Fitting a nanobody to a tick lipocalin

A phenylalanine juts from a strand of this Rhipicephalus lipocalin, and in the starting model, side chains from the nanobody's CDR1 and CDR3 loops gathered around its ring. The structures here were all predicted, and every verdict on binding was computed from them, not measured.

Target sequence: MGDKWLYYILLLSVCYSMVDCLPTLIRKTYDIQKFVWTKSLIWTYNTTRRGHEICKVDKMKYINHTTIIYHHYAFKQYGTKVAYTVVGQFYNDRKDLMVARVPGYKIKEELIYYNHERKCAVIRVTTPFIGGFQTFDLRVWDSHLKLGPAPECVRKFSKKEKNGHVIYSERCRHIHESKQQMPSPLQQKQQG

Starting nanobody: QVQLVESGGGMVQPGGSLRLSCAASGFTDDVLYMSWVRRAPGKGPEWVSYILVDTGSTDYADSVKGRFTISRDNAKNTLYLQMNSLKPEDTALYYCARLELGSGGDAVNIWGQGTQVTVSS

Structure prediction before any mutation:
Amino acid sequence: MGDKWLYYILLLSVCYSMVDCLPTLIRKTYDIQKFVWTKSLIWTYNTTRRGHEICKVDKMKYINHTTIIYHHYAFKQYGTKVAYTVVGQFYNDRKDLMVARVPGYKIKEELIYYNHERKCAVIRVTTPFIGGFQTFDLRVWDSHLKLGPAPECVRKFSKKEKNGHVIYSERCRHIHESKQQMPSPLQQKQQG
Amino acid sequence: QVQLVESGGGMVQPGGSLRLSCAASGFTDDVLYMSWVRRAPGKGPEWVSYILVDTGSTDYADSVKGRFTISRDNAKNTLYLQMNSLKPEDTALYYCARLELGSGGDAVNIWGQGTQVTVSS
Repeated sequence: MGDKWLYYILLLSVCYSMVDCLPTLIRKTYDIQKFVWTKSLIWTYNTTRRGHEICKVDKMKYINHTTIIYHHYAFKQYGTKVAYTVVGQFYNDRKDLMVARVPGYKIKEELIYYNHERKCAVIRVTTPFIGGFQTFDLRVWDSHLKLGPAPECVRKFSKKEKNGHVIYSERCRHIHESKQQMPSPLQQKQQG
Repeated sequence: QVQLVESGGGMVQPGGSLRLSCAASGFTDDVLYMSWVRRAPGKGPEWVSYILVDTGSTDYADSVKGRFTISRDNAKNTLYLQMNSLKPEDTALYYCARLELGSGGDAVNIWGQGTQVTVSS
């Protein structure tokens, strides 16, 4: 009995019950270098990271097949602008992985979804704090922001965690040009 | 010149509610976000919540999430903080703040004078 249909159904059933299996079986492992290899600014449009960073953007300065150097910009709470250099390392045996050195520690960035046509990605970010705290970012190239993030990128992001929030605004677009730093008036008011 | 004026503070018993307002005067075309920050006696400043003006996206500190709601009235250029289920730990001076952007990505951070909230029996 040549019931090849039953074999295909069984194979699909086994793969479906392993939640992470389908993307691996259907698609090639994503390559984070292809996402970050651009002169375009890369905005973090949406994030599950709690707190006070908004207008988060990266500007690539140098890249090769082992290393990326980029400038990171954001507004923190109280409106303080931050700008610092990040050095990222790529790995031949984990093309989906970049380990980024930020001031004071390393973070792990894993590309879990990439839409090449729309230049958006879902990134898992692991910080080195107790137990390896994980958040998710939806990131988009500046050159592809006019249509907003692709619906599929939004859907993949939403599947990872229910409570993301938007941290991009069109008013952000010049943050990488600003030189102003302002002390908090709350500290001044506390002293007076 | 832009000014922020907070109001709606006062004394309330634990479990009570208050609604803070922050009225702005002057121009508002370049506002990126508005926020609430509080300072309890003997403590440093604590960010409470923000709202992005163009998207309405919000976030909250863990200590107030689920109890406080930030909102704004675009027509009146007024920011609100609805505070429910108040606790003695919420006692603080509450400041309204907003970040205004200039040309070239320069920023001006504008603060109000604060309104006192006291939660005690």

Residues are numbered sequentially along each chain, not by an antibody scheme. Each candidate was built on the best design so far, called the reference, and compared with it.

The first candidate was L99F+D106Y, both in CDR3. Leu99 rested on that target phenylalanine, Phe75, and on Gly79, while Asp106 grazed target Ser178 and Gln180. The pair was expected to weaken the complex greatly and was dropped. No reliable pose emerged. Crowding at position 99 was one possible cause.

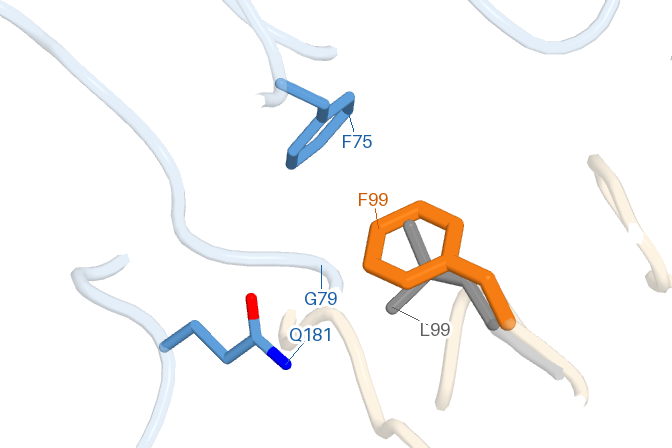
L99F beside target Phe75, Gly79 and Gln181, with the old side chain gray, the new one orange and target residues blue. Only one of the repeated predictions is pictured each time, with dashes for its possible hydrogen bonds; some don't hold up in repeat predictions, and the text doesn't count them.

Next came L32I+D106T. In CDR1, Leu32 lay against target Ile54, Cys55 and Phe75, whereas Asp106 sat at the rim. After these mutations, predicted affinity was far lower, and the reference stayed. The binder could not be placed with confidence, so no contacts explained the loss.

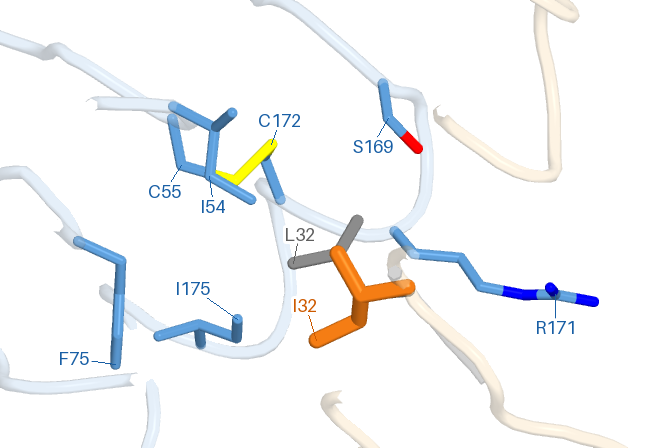
L32I among target Ile54, Cys55, Phe75, Arg171 and Cys172.

D54T+L99W changed Leu99 again, along with CDR2's Asp54, which hydrogen-bonded to target Ser169 and the backbone of Glu170. Under this pair, computed affinity moved sharply downward, and neither was kept. The pose was uncertain, but threonine may have lost aspartate's hold on the start of a target helix, and tryptophan may have been too bulky.

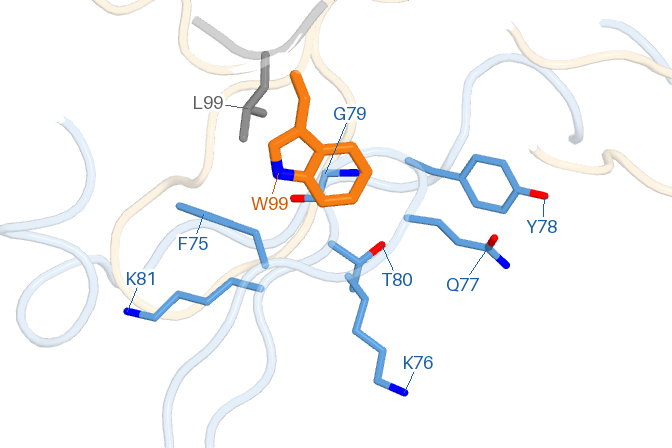
L99W, laid onto the reference pose, beside target Phe75 through Lys81.

Y33H+Y50P replaced two binder tyrosines that leaned on target Ile54. Tyr33 also hydrogen-bonded to the target's Gly79 backbone, and Tyr50 touched its His52. The mutations left a far weaker predicted binder, which was set aside. There was no dependable pose to inspect, though proline lacks a backbone amide hydrogen and could have disturbed the strand leading into CDR2.

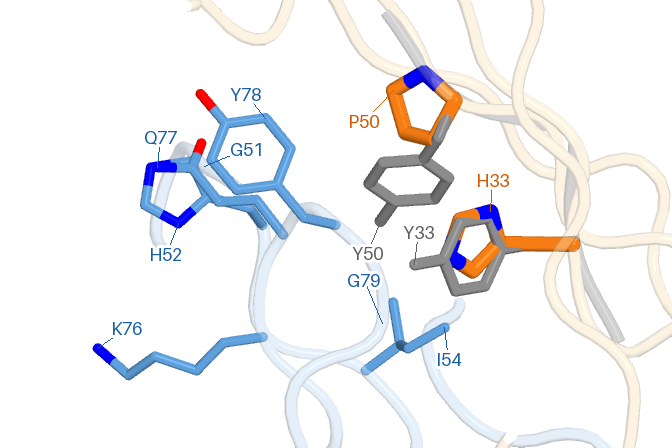
Y33H+Y50P, overlaid on the reference pose, near target His52, Ile54 and Gly79.

S57I+D106N altered the peripheral Asp106 and CDR2's Ser57, which touched target Val166 and hydrogen-bonded to its backbone. With this pair, the model suggested, the nanobody might well bind far less avidly, so the reference held. No clear binding mode appeared. Isoleucine has no hydroxyl to make serine's bond, which may have contributed.

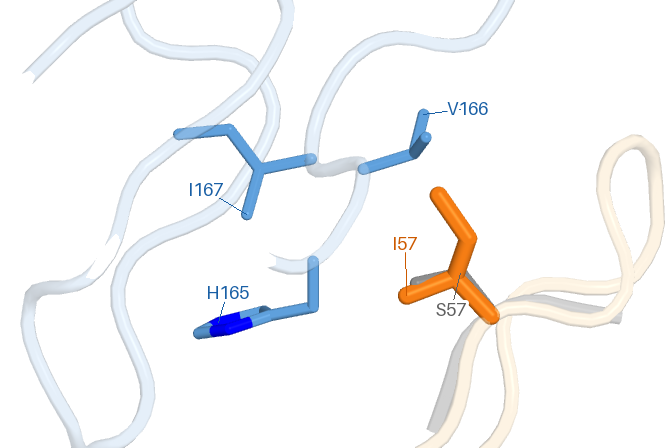
S57I, laid onto the reference pose, next to target His165, Val166 and Ile167.

Y33F+D59R took the hydroxyl off Tyr33 and reversed the charge of CDR2's Asp59, which formed a salt bridge with target Arg50 and touched His165. The pair was expected to weaken the complex severely and was discarded. Although the pose was unresolved, repulsion between the new arginine and target Arg50 was a plausible reason.

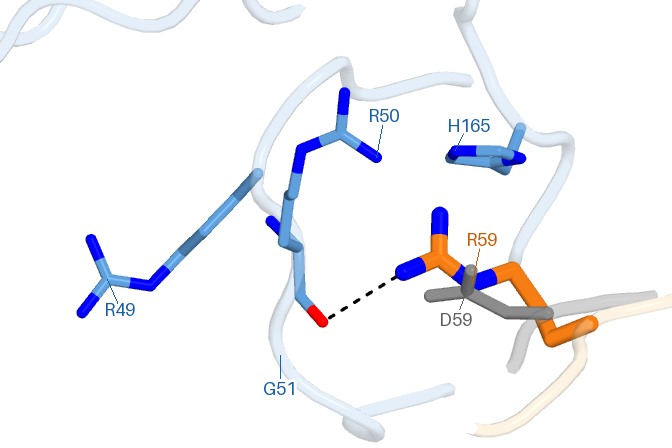
D59R near target Arg49, Arg50, Gly51 and His165.

V31D+D59F changed the same aspartate together with CDR1's Val31, whose backbone hydrogen-bonded to target Arg171. Afterward, modelled affinity was much lower, and the starting design remained the reference. No trustworthy pose was found. Both replacements of Asp59 had removed a negative charge beside target Arg50, hinting that it mattered, but neither was tested alone.

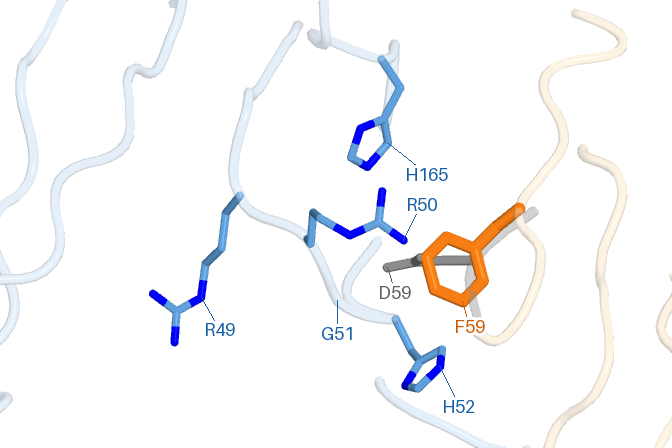
D59F beside target Arg49 through His52 and His165.

L32I+E100S revisited Leu32, on target Ile54, Cys55 and Phe75, and changed CDR3's Glu100, which had no lasting target contact. Under this pair, predicted affinity moved upward, and the candidate became the reference. Ile32 now met target Phe75, Arg171 and Cys172, while Ser100 made no steady contact.

Elsewhere in CDR3, Leu101 traded target Arg171 for Cys172 and His174, the Gly105 backbone bonded to target Lys81, and Asn109 lost its bond to the target's Tyr78 backbone. The loops may have settled better against the helix, through either mutation. Since L32I was tolerated here, suspicion for its earlier failure shifted to D106T or that combination.

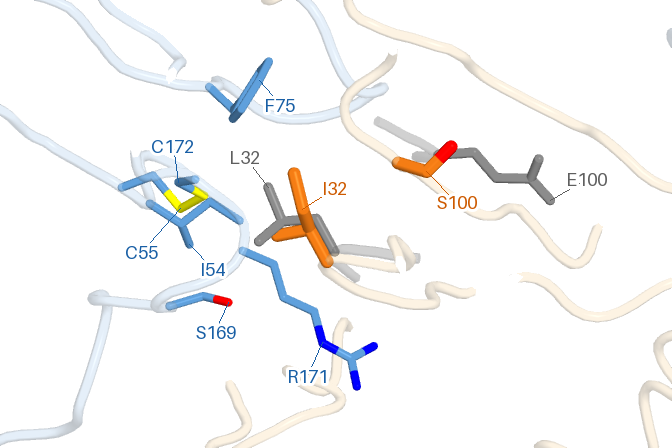
L32I+E100S with target Ile54, Cys55, Phe75, Arg171 and Cys172.

V31W+D54K changed Val31, bonded through its backbone to target Arg171, and Asp54, the partner of target Ser169 and Glu170. It left the nanobody a much weaker binder in the prediction and was not kept. No firm pose resulted. The start of a helix generally favors negative charge, so lysine was probably a poor match, though tryptophan's bulk could also have hurt.

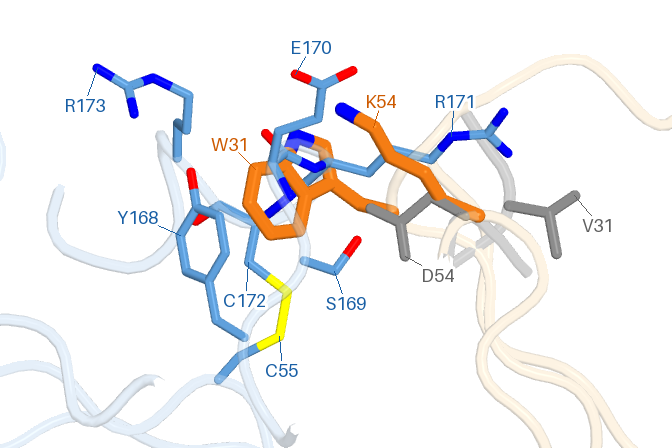
V31W+D54K, laid onto the reference pose, near target Cys55 and Tyr168 through Arg173.

L99G, on its own, removed the side chain lying against target Phe75 and Gly79. With it, the nanobody was predicted to bind more avidly, and the mutation was carried forward. Gly99 had no stable target contact, but binder Ile32 gained target Cys55 and binder Lys65 met target Arg50, while framework Trp111 left target Tyr78. Extra room or backbone freedom probably helped the neighbors settle, consistent with the poor showing of candidates carrying larger residues here.

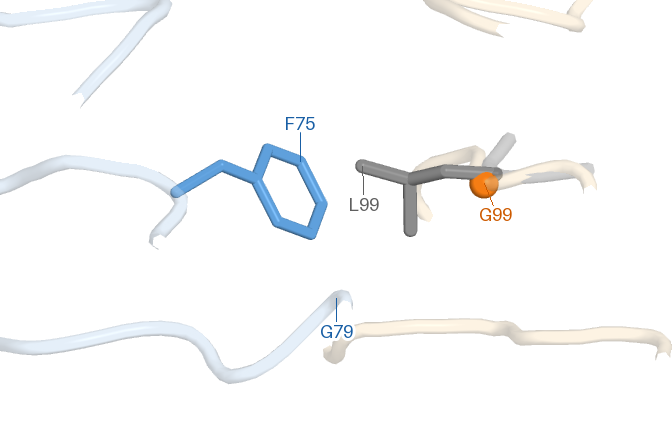
L99G beside target Phe75 and Gly79.

Y33M+A107Y replaced Tyr33, next to target Ile54 and Gly79, and CDR3's Ala107, which touched target Phe75. These mutations were expected to weaken the complex substantially and were rejected. The model gave no convincing arrangement. Tyrosine may not have fitted in alanine's space, or position 33 may have needed its ring.

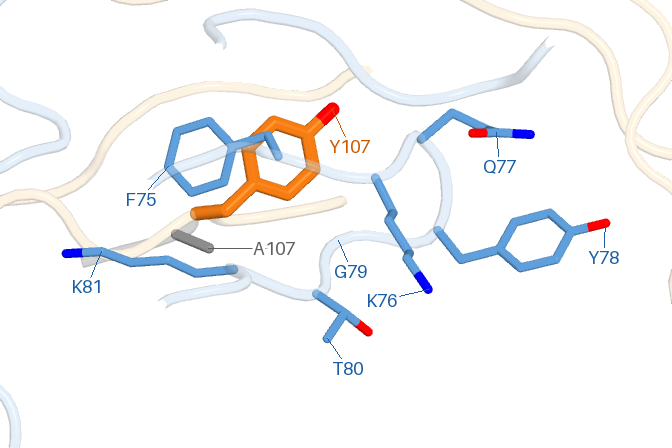
A107Y alongside target Phe75 through Lys81.

In T55M+L101S, binder Thr55 had only brushed target Val166 and Tyr168, whereas Leu101 had nestled among target Phe75, Cys172 and Ile175. After the change, computed affinity was far lower, and the reference stood. With no reliable pose, the simplest guess was that small, polar serine could not cover that hydrophobic patch.

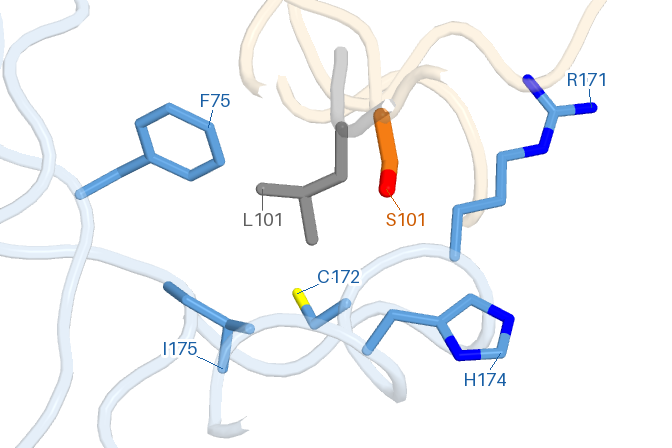
L101S, overlaid on the reference pose, among target Phe75, Cys172, His174 and Ile175.

T55N+S100D changed Thr55 again, plus Ser100, which by now lightly touched target Phe75. Under these mutations, predicted affinity moved downward, though less steeply, and they were dropped. Asn55 bonded to the target's Tyr168 backbone, and binder Gly104 and Asn109 gained bonds to target Glu177 and Tyr78. In CDR1, however, Asp29 lost its bond to target Arg171, and Ile32 lost target Cys55 and Cys172. The new hydrogen bonds apparently did not repay those losses.

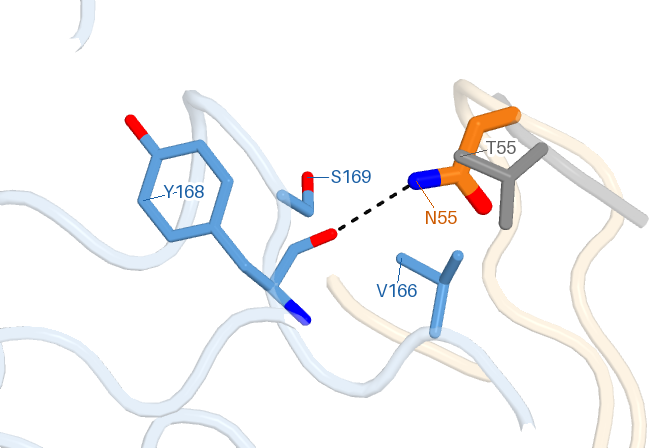
T55N near target Val166, Tyr168 and Ser169.

V31T+Y33F altered Val31, with its backbone bond to target Arg171, and Tyr33, which touched target Ile54 and bonded to the Gly79 backbone. The pair left a stronger predicted binder, which became the reference. Thr31 kept the backbone bond, and Phe33 lay against target Ile54, Phe75 and Gly79. Binder Ser35 and Tyr50 picked up target Gln77, while binder Leu52 lost target Ile54. A plain ring may have suited this greasy surface, although the credit could not be divided. The result also pointed toward D59R in the earlier Y33F candidate's failure.

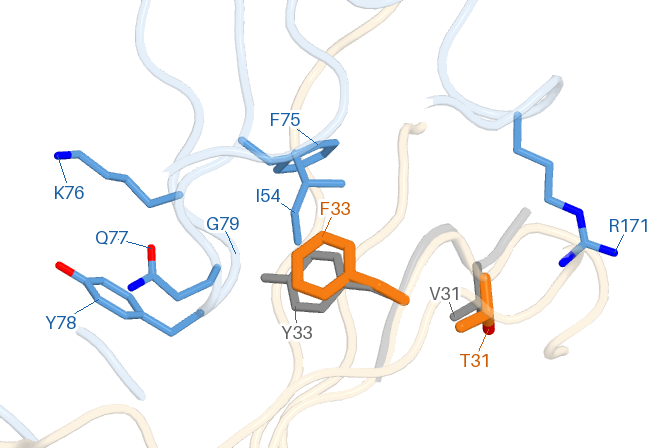
V31T+Y33F, with the old binder laid onto the new pose, near target Ile54, Phe75, Gly79 and Arg171.

S57M+D106Q replaced Ser57, bonded to the target's Val166 backbone, and Asp106, now without a steady partner. With this pair, the prediction suggested much less avid binding, and it was not adopted. Met57 still touched target Val166 but made no hydrogen bond, and binder Tyr50 lost its bond to target His165. Those losses offered a likely reason, though both Ser57 candidates also changed Asp106.

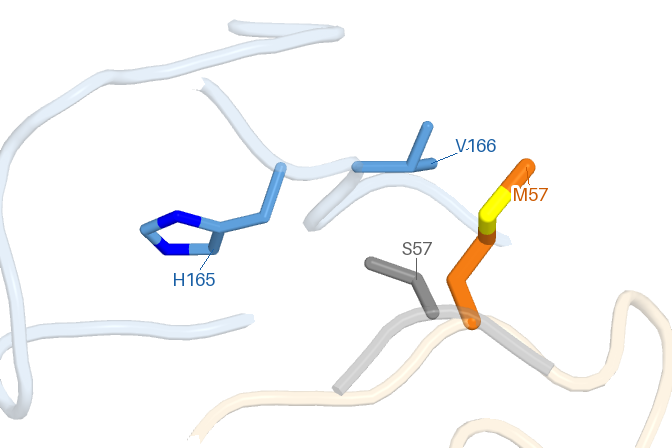
S57M beside target His165 and Val166.

The best design overall carried V31T+L32I+Y33F+L99G+E100S. It was predicted to bind far better than the start, with a confidently modelled interface.

Final nanobody: QVQLVESGGGMVQPGGSLRLSCAASGFTDDTIFMSWVRRAPGKGPEWVSYILVDTGSTDYADSVKGRFTISRDNAKNTLYLQMNSLKPEDTALYYCARGSLGSGGDAVNIWGQGTQVTVSS

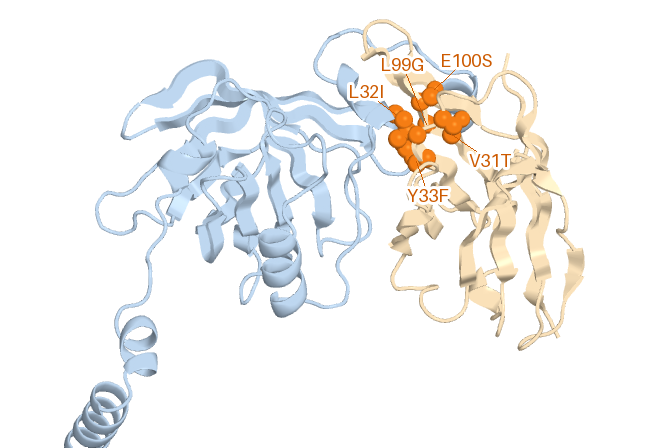
The final complex, with the target pale blue, the binder pale orange and side chains that differ from the start as orange spheres.

For this target, the predictions favored close hydrophobic cover of Phe75 and its neighbors, supplied by the binder's branched Ile32, aromatic Phe33, aliphatic Leu101 and small Ala107. Glycine was preferred at binder position 99, the only mutation tested alone. Framework Val37 and Trp47 covered target Tyr78, and the CDR1 backbone at positions 29 and 31 held target Arg171.

Around that core, they favored short polar side chains in CDR2: Asp54 for target Ser169 and Glu170, Ser57 for the target's Val166 backbone, and Asp59 beside target Arg50. Paired mutations argued against bulk at binder positions 99 and 107, positive charge at 54 or 59, hydrophobic residues at 57, proline at 50 and serine at 101. Every candidate that replaced Asp106 also fared badly, which its sparse contacts did not explain, so keeping it was the cautious choice.